Engineer: Arginine is the signature residue of this site, recurring across its strands and loops. The target is a Sce7726 family protein from Curtobacterium: MAACCPDASEDAHSRDRDRVRMTAIAPSMAASERSAGTTDADLRAALLSQLARARRQQYIVEEMGIAGEARVDVALIGDHLHGFEIKSERDSLRRLPTQVEVYSRVFDYVTLVVDTRHLDGARRIIPDWWGVTEARTTRSGMRLVRRSQARRNRTLDPWYLTSLLWRDEALEVLALLGSDRGMRSKNGTQLRRALVEQASTNALRDAVRSRLQLRRDWRPAAQ

The starting design is an 89-residue minibinder: MKLTPDERRQAIREAALDAEQKVMNVLEDAVDEATPAQRKVMRAILNGQLEVVDALLKIDKPDESYQEDTYLDDIEELLEVIDEHDAAD

How do they meet?

Analyst: Every structure here, and every gain, loss or tie, is a computational estimate rather than a measurement. The binder's helix 1 lies along the target stretch from Arg143 to Arg151. Helix 3 sets Tyr66 against target Arg56, His80, His82 and Tyr109. Both helices offer acidic side chains to the arginines.

Engineer: With that as the parent, is binding better after Q67R, or not?

Analyst: Not better; it is predicted to be about unchanged. In helix 3, Gln67 hydrogen-bonds to the backbone of target Ala150. Arginine bonds to target Tyr109 and Arg146 instead, apparently an even trade. The parent stays.

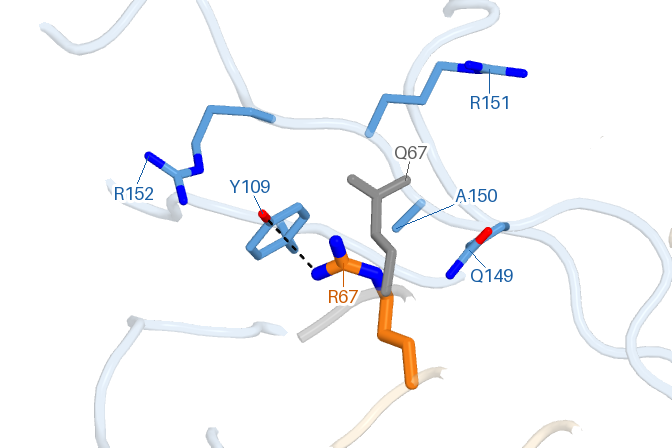
Q67R near target Tyr109 and Ala150, with the old side chain gray, the new one orange and target residues blue. Throughout, dashed lines are the polar contacts of just the one model drawn; a bond that most other predictions lack is treated as absent in the text.

Engineer: Characterise the binding outcome of E28D/Y66L.

Analyst: Severely impaired binding, as modelled. Asp28 in helix 1 keeps the salt bridge to target Arg143, but Leu66 holds none of the tyrosine's contacts, and the binder shifts. The lost ring is the likelier cause, though neither replacement is isolated.

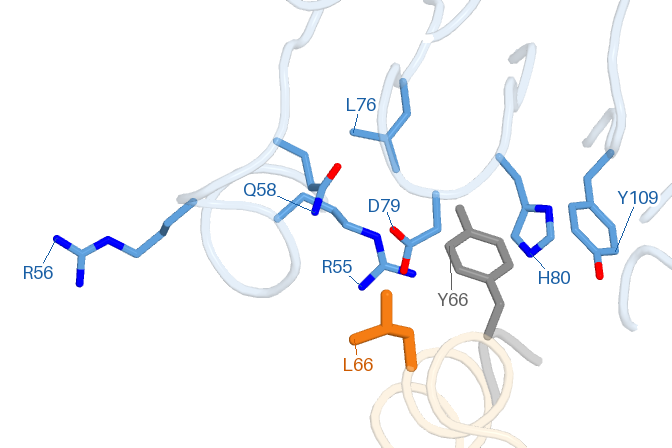
Y66L beside target Arg56, His80 and Tyr109.

Engineer: Would Q67E/T70I/D74T make the binder better?

Analyst: Probably not; the prediction looks worse. Along helix 3, Glu67 leaves target Tyr109 and Ala150 to pair with Arg146, while Thr74 gives up the aspartate's salt bridge to that arginine. Ile70 reaches target Gln50 as the binder moves. The blame can't be divided.

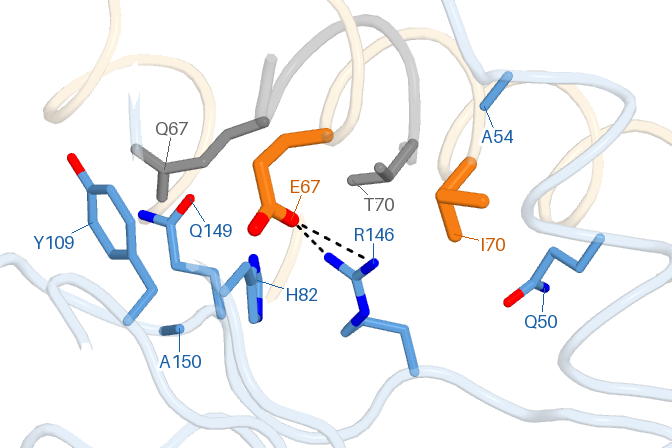
Q67E/T70I with target Gln50, Tyr109 and Arg146.

Engineer: Is binding better after Q10N/Q21T/Q67N, or not?

Analyst: Not. It is predicted to be worse. Binder position 10 makes no lasting contact either way. Thr21 in helix 1 loses the hydrogen bond to the backbone of target Arg146, Asn67 loses target Tyr109 and Ala150, and the pose changes. Both side chains may be too short to do glutamine's work.

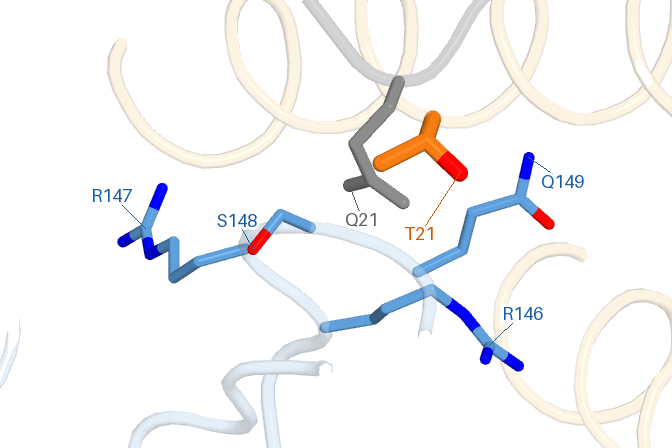
Q21T against target Arg146, Arg147 and Ser148.

Engineer: Characterise the outcome of N25D/E80K.

Analyst: Much weaker predicted binding. Asn25 in helix 1 hydrogen-bonds to the backbone of target Arg147, whereas aspartate forms a salt bridge with that residue. Binder position 80 has no stable partner before or after. I suspect the amide's hydrogen bond matters more than added charge, although lysine could also be unwelcome near so many arginines.

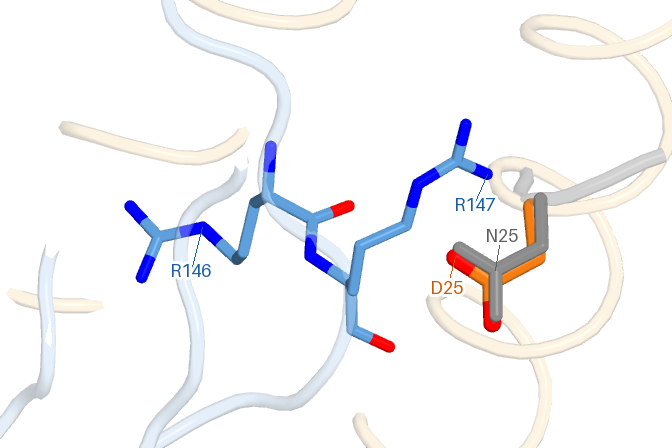
N25D beside target Arg146 and Arg147.

Engineer: Would N25D/Y66T make the binder better?

Analyst: Probably not; it looks far worse in the model. Asp25 makes the same trade, while Thr66 merely grazes target Arg56 and loses His80, His82 and Tyr109. Binder Asp18 also loses its salt bridge to target Arg151. Either replacement could be costly.

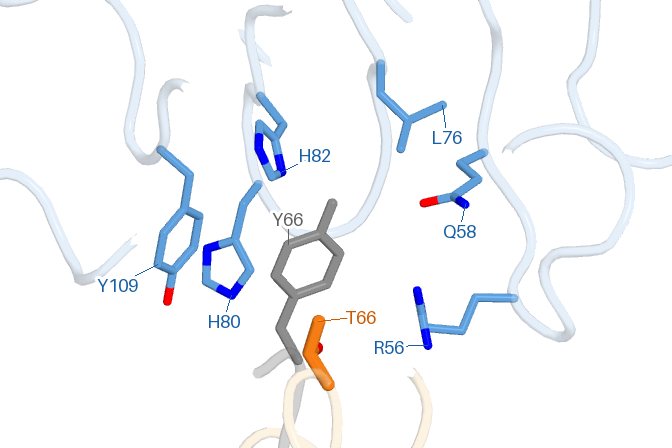
Y66T among target Arg56, His80, His82 and Tyr109.

Engineer: Is binding better after N25Y/E80D, or not?

Analyst: No, it is computed to be worse. Tyr25 still rests against target Arg147 but lacks the backbone hydrogen bond, which again suggests that bond matters. Asp80 stays out of contact, and binder Glu77 switches from target Arg143 to Arg53.

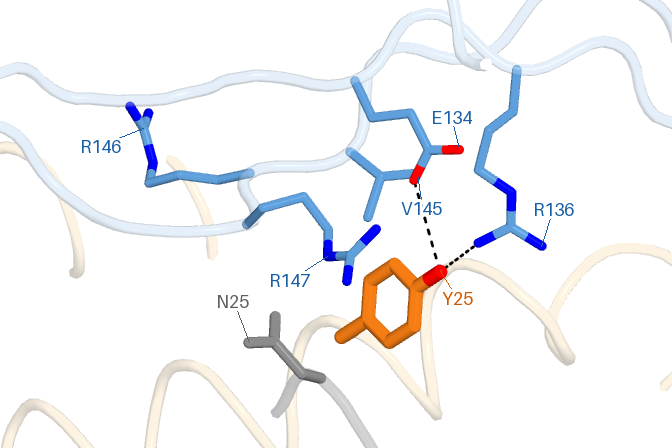
N25Y near target Arg136, Val145 and Arg147.

Engineer: Characterise the binding outcome of E28K/Y66L.

Analyst: Greatly impaired, by prediction. This candidate can't be placed reliably on the target, so its contacts are unknown. Plausibly, lysine is repelled by target Arg143, the glutamate's former partner, while leucine lacks the tyrosine's broad ring and hydroxyl.

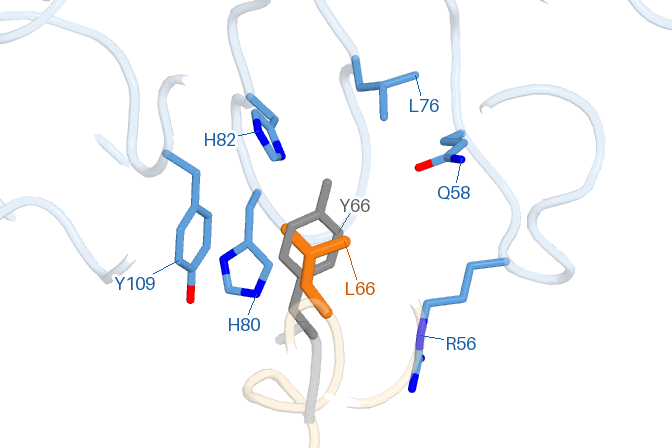
Y66L with target Arg56, His80, His82 and Tyr109.

Engineer: Would E28N alone make the binder better?

Analyst: Probably, yes; predicted binding improves. Asn28 keeps the backbone hydrogen bond with target Arg136 and the contact with Val145, while the salt bridge to Arg143 becomes a hydrogen bond. Those contacts don't explain the gain. This candidate becomes the parent.

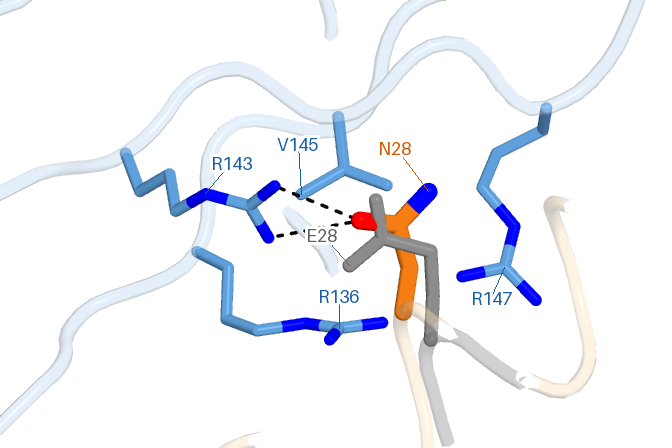
E28N beside target Arg136, Arg143 and Val145.

Engineer: Is binding better after T70I/D74S, or not?

Analyst: Better, yes, in the prediction. Ile70 lies against target Arg146, as the parent's threonine does, and Ser74 replaces a salt bridge to it with a hydrogen bond. Binder Glu77 now pairs with that arginine, and binder Asp32 with target Arg143, which Asn28 releases. Isoleucine may suit arginine's hydrocarbon stem, but neither replacement is tested alone. Both carry forward.

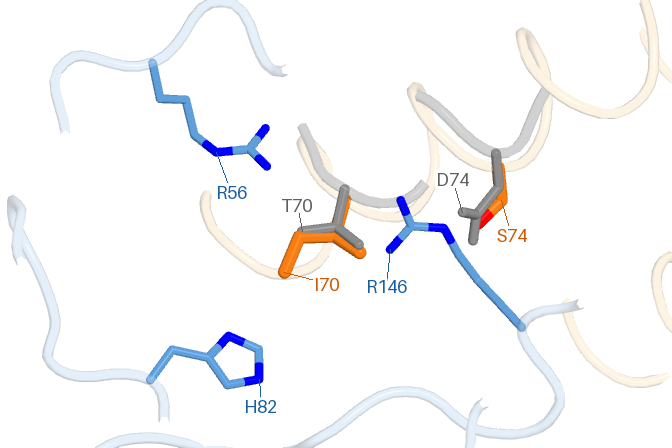
T70I/D74S with target Arg56, His82 and Arg146.

Engineer: Characterise the outcome of Q67R/D69E/Y71M.

Analyst: Improved binding, as modelled. Arg67 trades target Tyr109 and Ala150 for Gln149 and Arg151. The parent's Asp69 only touches target Arg56, whereas Glu69 adds a salt bridge, perhaps through its longer reach. Met71 keeps the tyrosine's contact with target Gln149. All three enter the parent together.

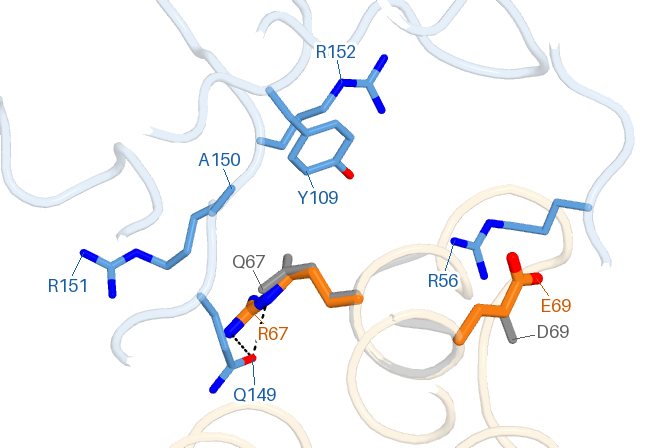
Q67R/D69E near target Arg56, Gln149 and Arg151.

Engineer: Would N28F make the binder better?

Analyst: Probably not; predicted binding looks unchanged. Phe28 loses the backbone hydrogen bond with target Arg136 but leans on Arg143 as well as Val145, which may compensate. The parent keeps asparagine.

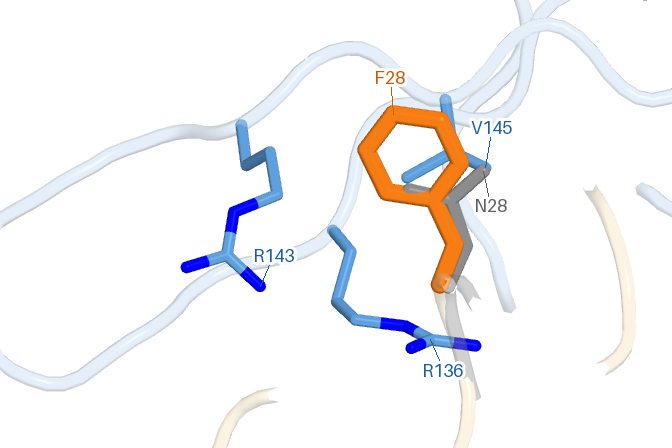
N28F against target Arg136, Arg143 and Val145.

Engineer: Is binding better after N28F/R67Q, or not?

Analyst: Not better; the estimate is about level. Phe28 touches target Val145, and Gln67 engages target Gln149 and Arg151 much as arginine does. That suggests the earlier triple replacement owes more to D69E or Y71M than to Q67R.

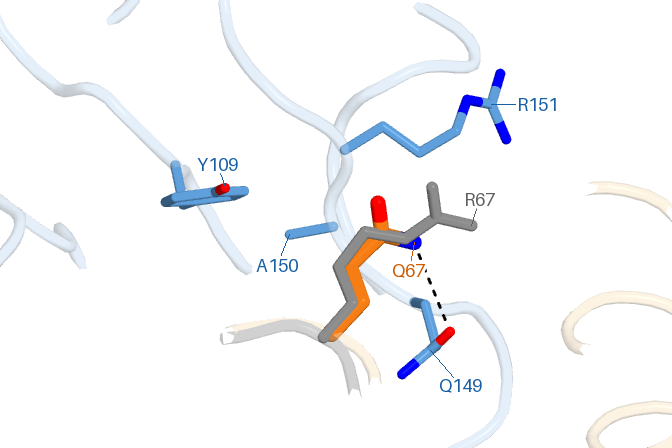
R67Q beside target Gln149 and Arg151.

Engineer: Characterise the binding outcome of N28D.

Analyst: Essentially unchanged predicted binding. Asp28 keeps the asparagine's contacts and adds a salt bridge and a backbone hydrogen bond with target Arg143. Binder Asp32 already pairs with that arginine, so another acid may add little.

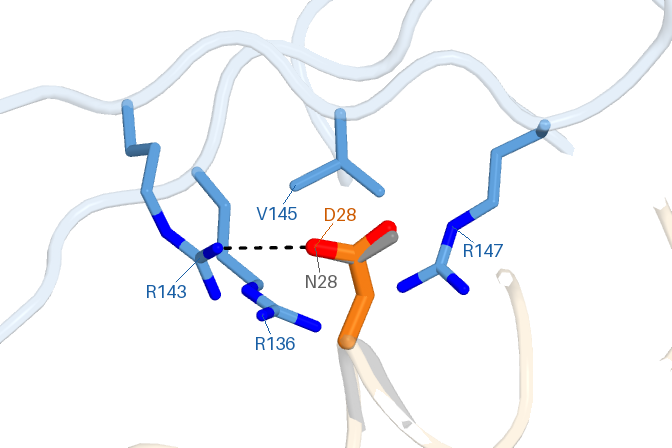
N28D near target Arg136, Arg143 and Val145.

Engineer: Would E80D make the binder better?

Analyst: Probably not; it looks the same in the model. In this parent, Glu80 on helix 3 forms a salt bridge with target Arg53. The shorter aspartate loses it at no evident cost.

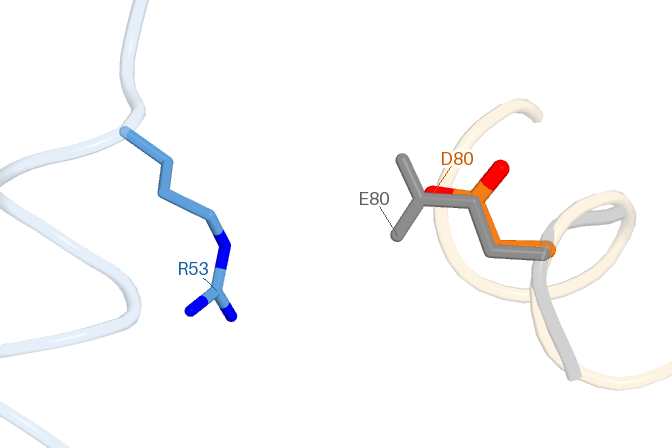
E80D with target Arg53.

Engineer: Is binding better after N28Y, or not?

Analyst: Not better; it is expected to stay about the same. Tyr28 keeps both the backbone hydrogen bond with target Arg136 and the contact with Val145. There seems to be room for a ring, but no reward.

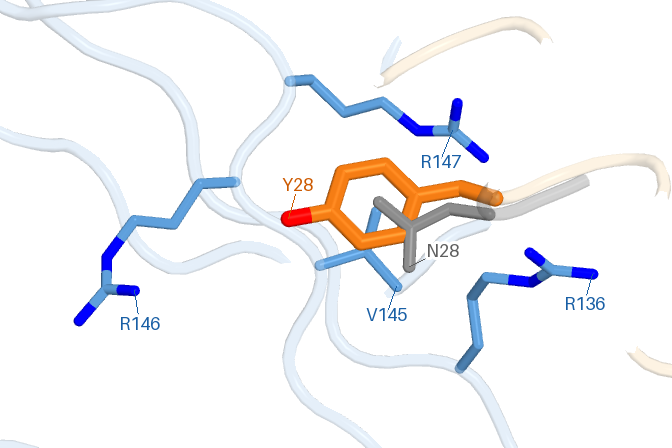
N28Y beside target Arg136 and Val145.

Engineer: Characterise the outcome of V31W/Y66T.

Analyst: Heavily impaired binding is predicted. Position 31 in helix 1 only skims target Arg143 with either side chain. Thr66 gives up the tyrosine's packing and its hydrogen bond to target His82, just brushing His80. Binder Asp32 also loses its salt bridge. Every candidate lacking Tyr66 fares far worse, which implicates the ring, though each carries another replacement too.

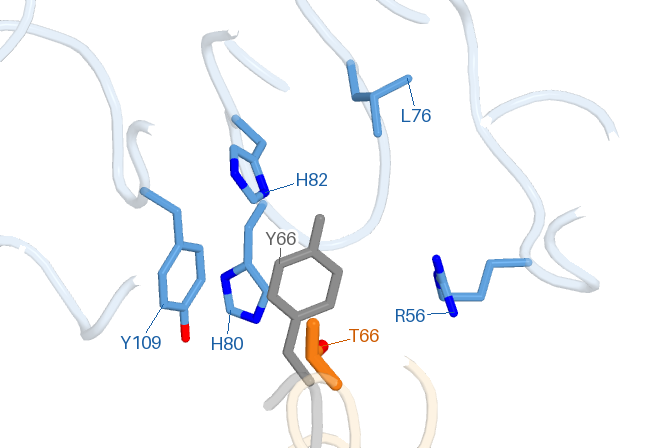
Y66T near target Arg56, His80, His82 and Tyr109.

Engineer: Would E80L make the binder better?

Analyst: Probably not; the prediction hardly moves. Like aspartate, leucine drops the salt bridge to target Arg53, so that pairing appears dispensable. The parent stays.

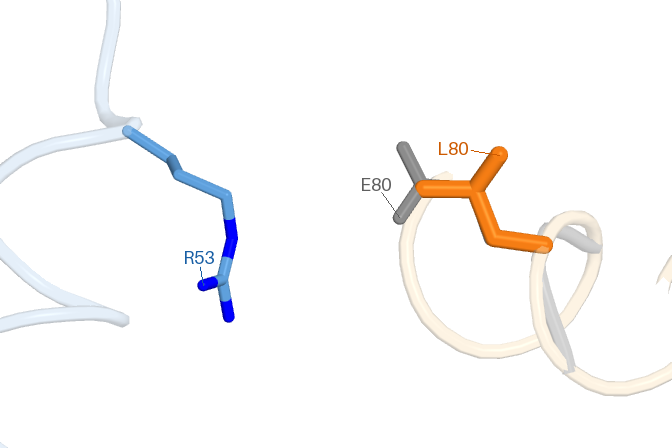
E80L with target Arg53.

Engineer: Which design is best overall?

Analyst: The one carrying E28N/Q67R/D69E/T70I/Y71M/D74S. It is predicted to bind far better than the start, with a confidently modelled interface. Its sequence is: MKLTPDERRQAIREAALDAEQKVMNVLNDAVDEATPAQRKVMRAILNGQLEVVDALLKIDKPDESYREEIMLDSIEELLEVIDEHDAAD

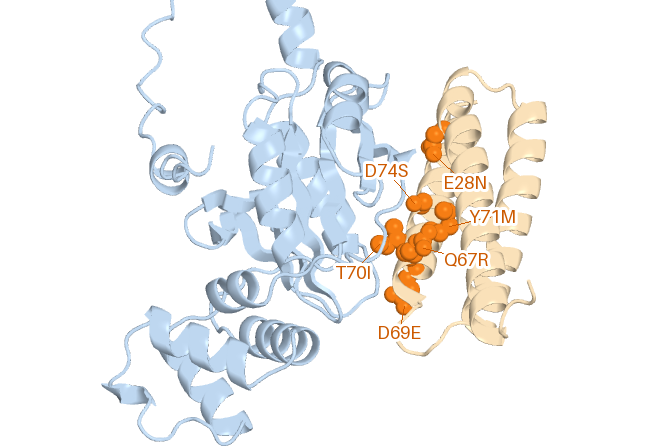
The final complex, with the target pale blue, the binder pale orange and side chains that differ from the start as orange spheres.

Engineer: What does this target want from a binder?

Analyst: The predictions favor a tyrosine at binder position 66, nestled among target Arg56, His80, His82 and Tyr109. They also favor the amides Gln21 and Asn25, which hydrogen-bond to the target backbone at Arg146 and Arg147. These anchors are inferred from combined replacements.

Around them, the favored design meets target arginines with acids at binder positions 29, 32, 33, 69, 73 and 77. Binder Ile70 and Ser74 together engage target Arg146, Met71 lies against target Gln149, and either glutamine or arginine serves at 67. Binder position 28 does better with asparagine than glutamate, and in the best design it also accepts aspartate or an aromatic ring. Position 80 there can do without its salt bridge.

The predictions argue against shrinking binder Tyr66, shortening the side chains at 21 and 67, or replacing Asn25. Even on a surface this rich in arginine, they give no support for trading a hydrogen bond to the target's backbone for another salt bridge.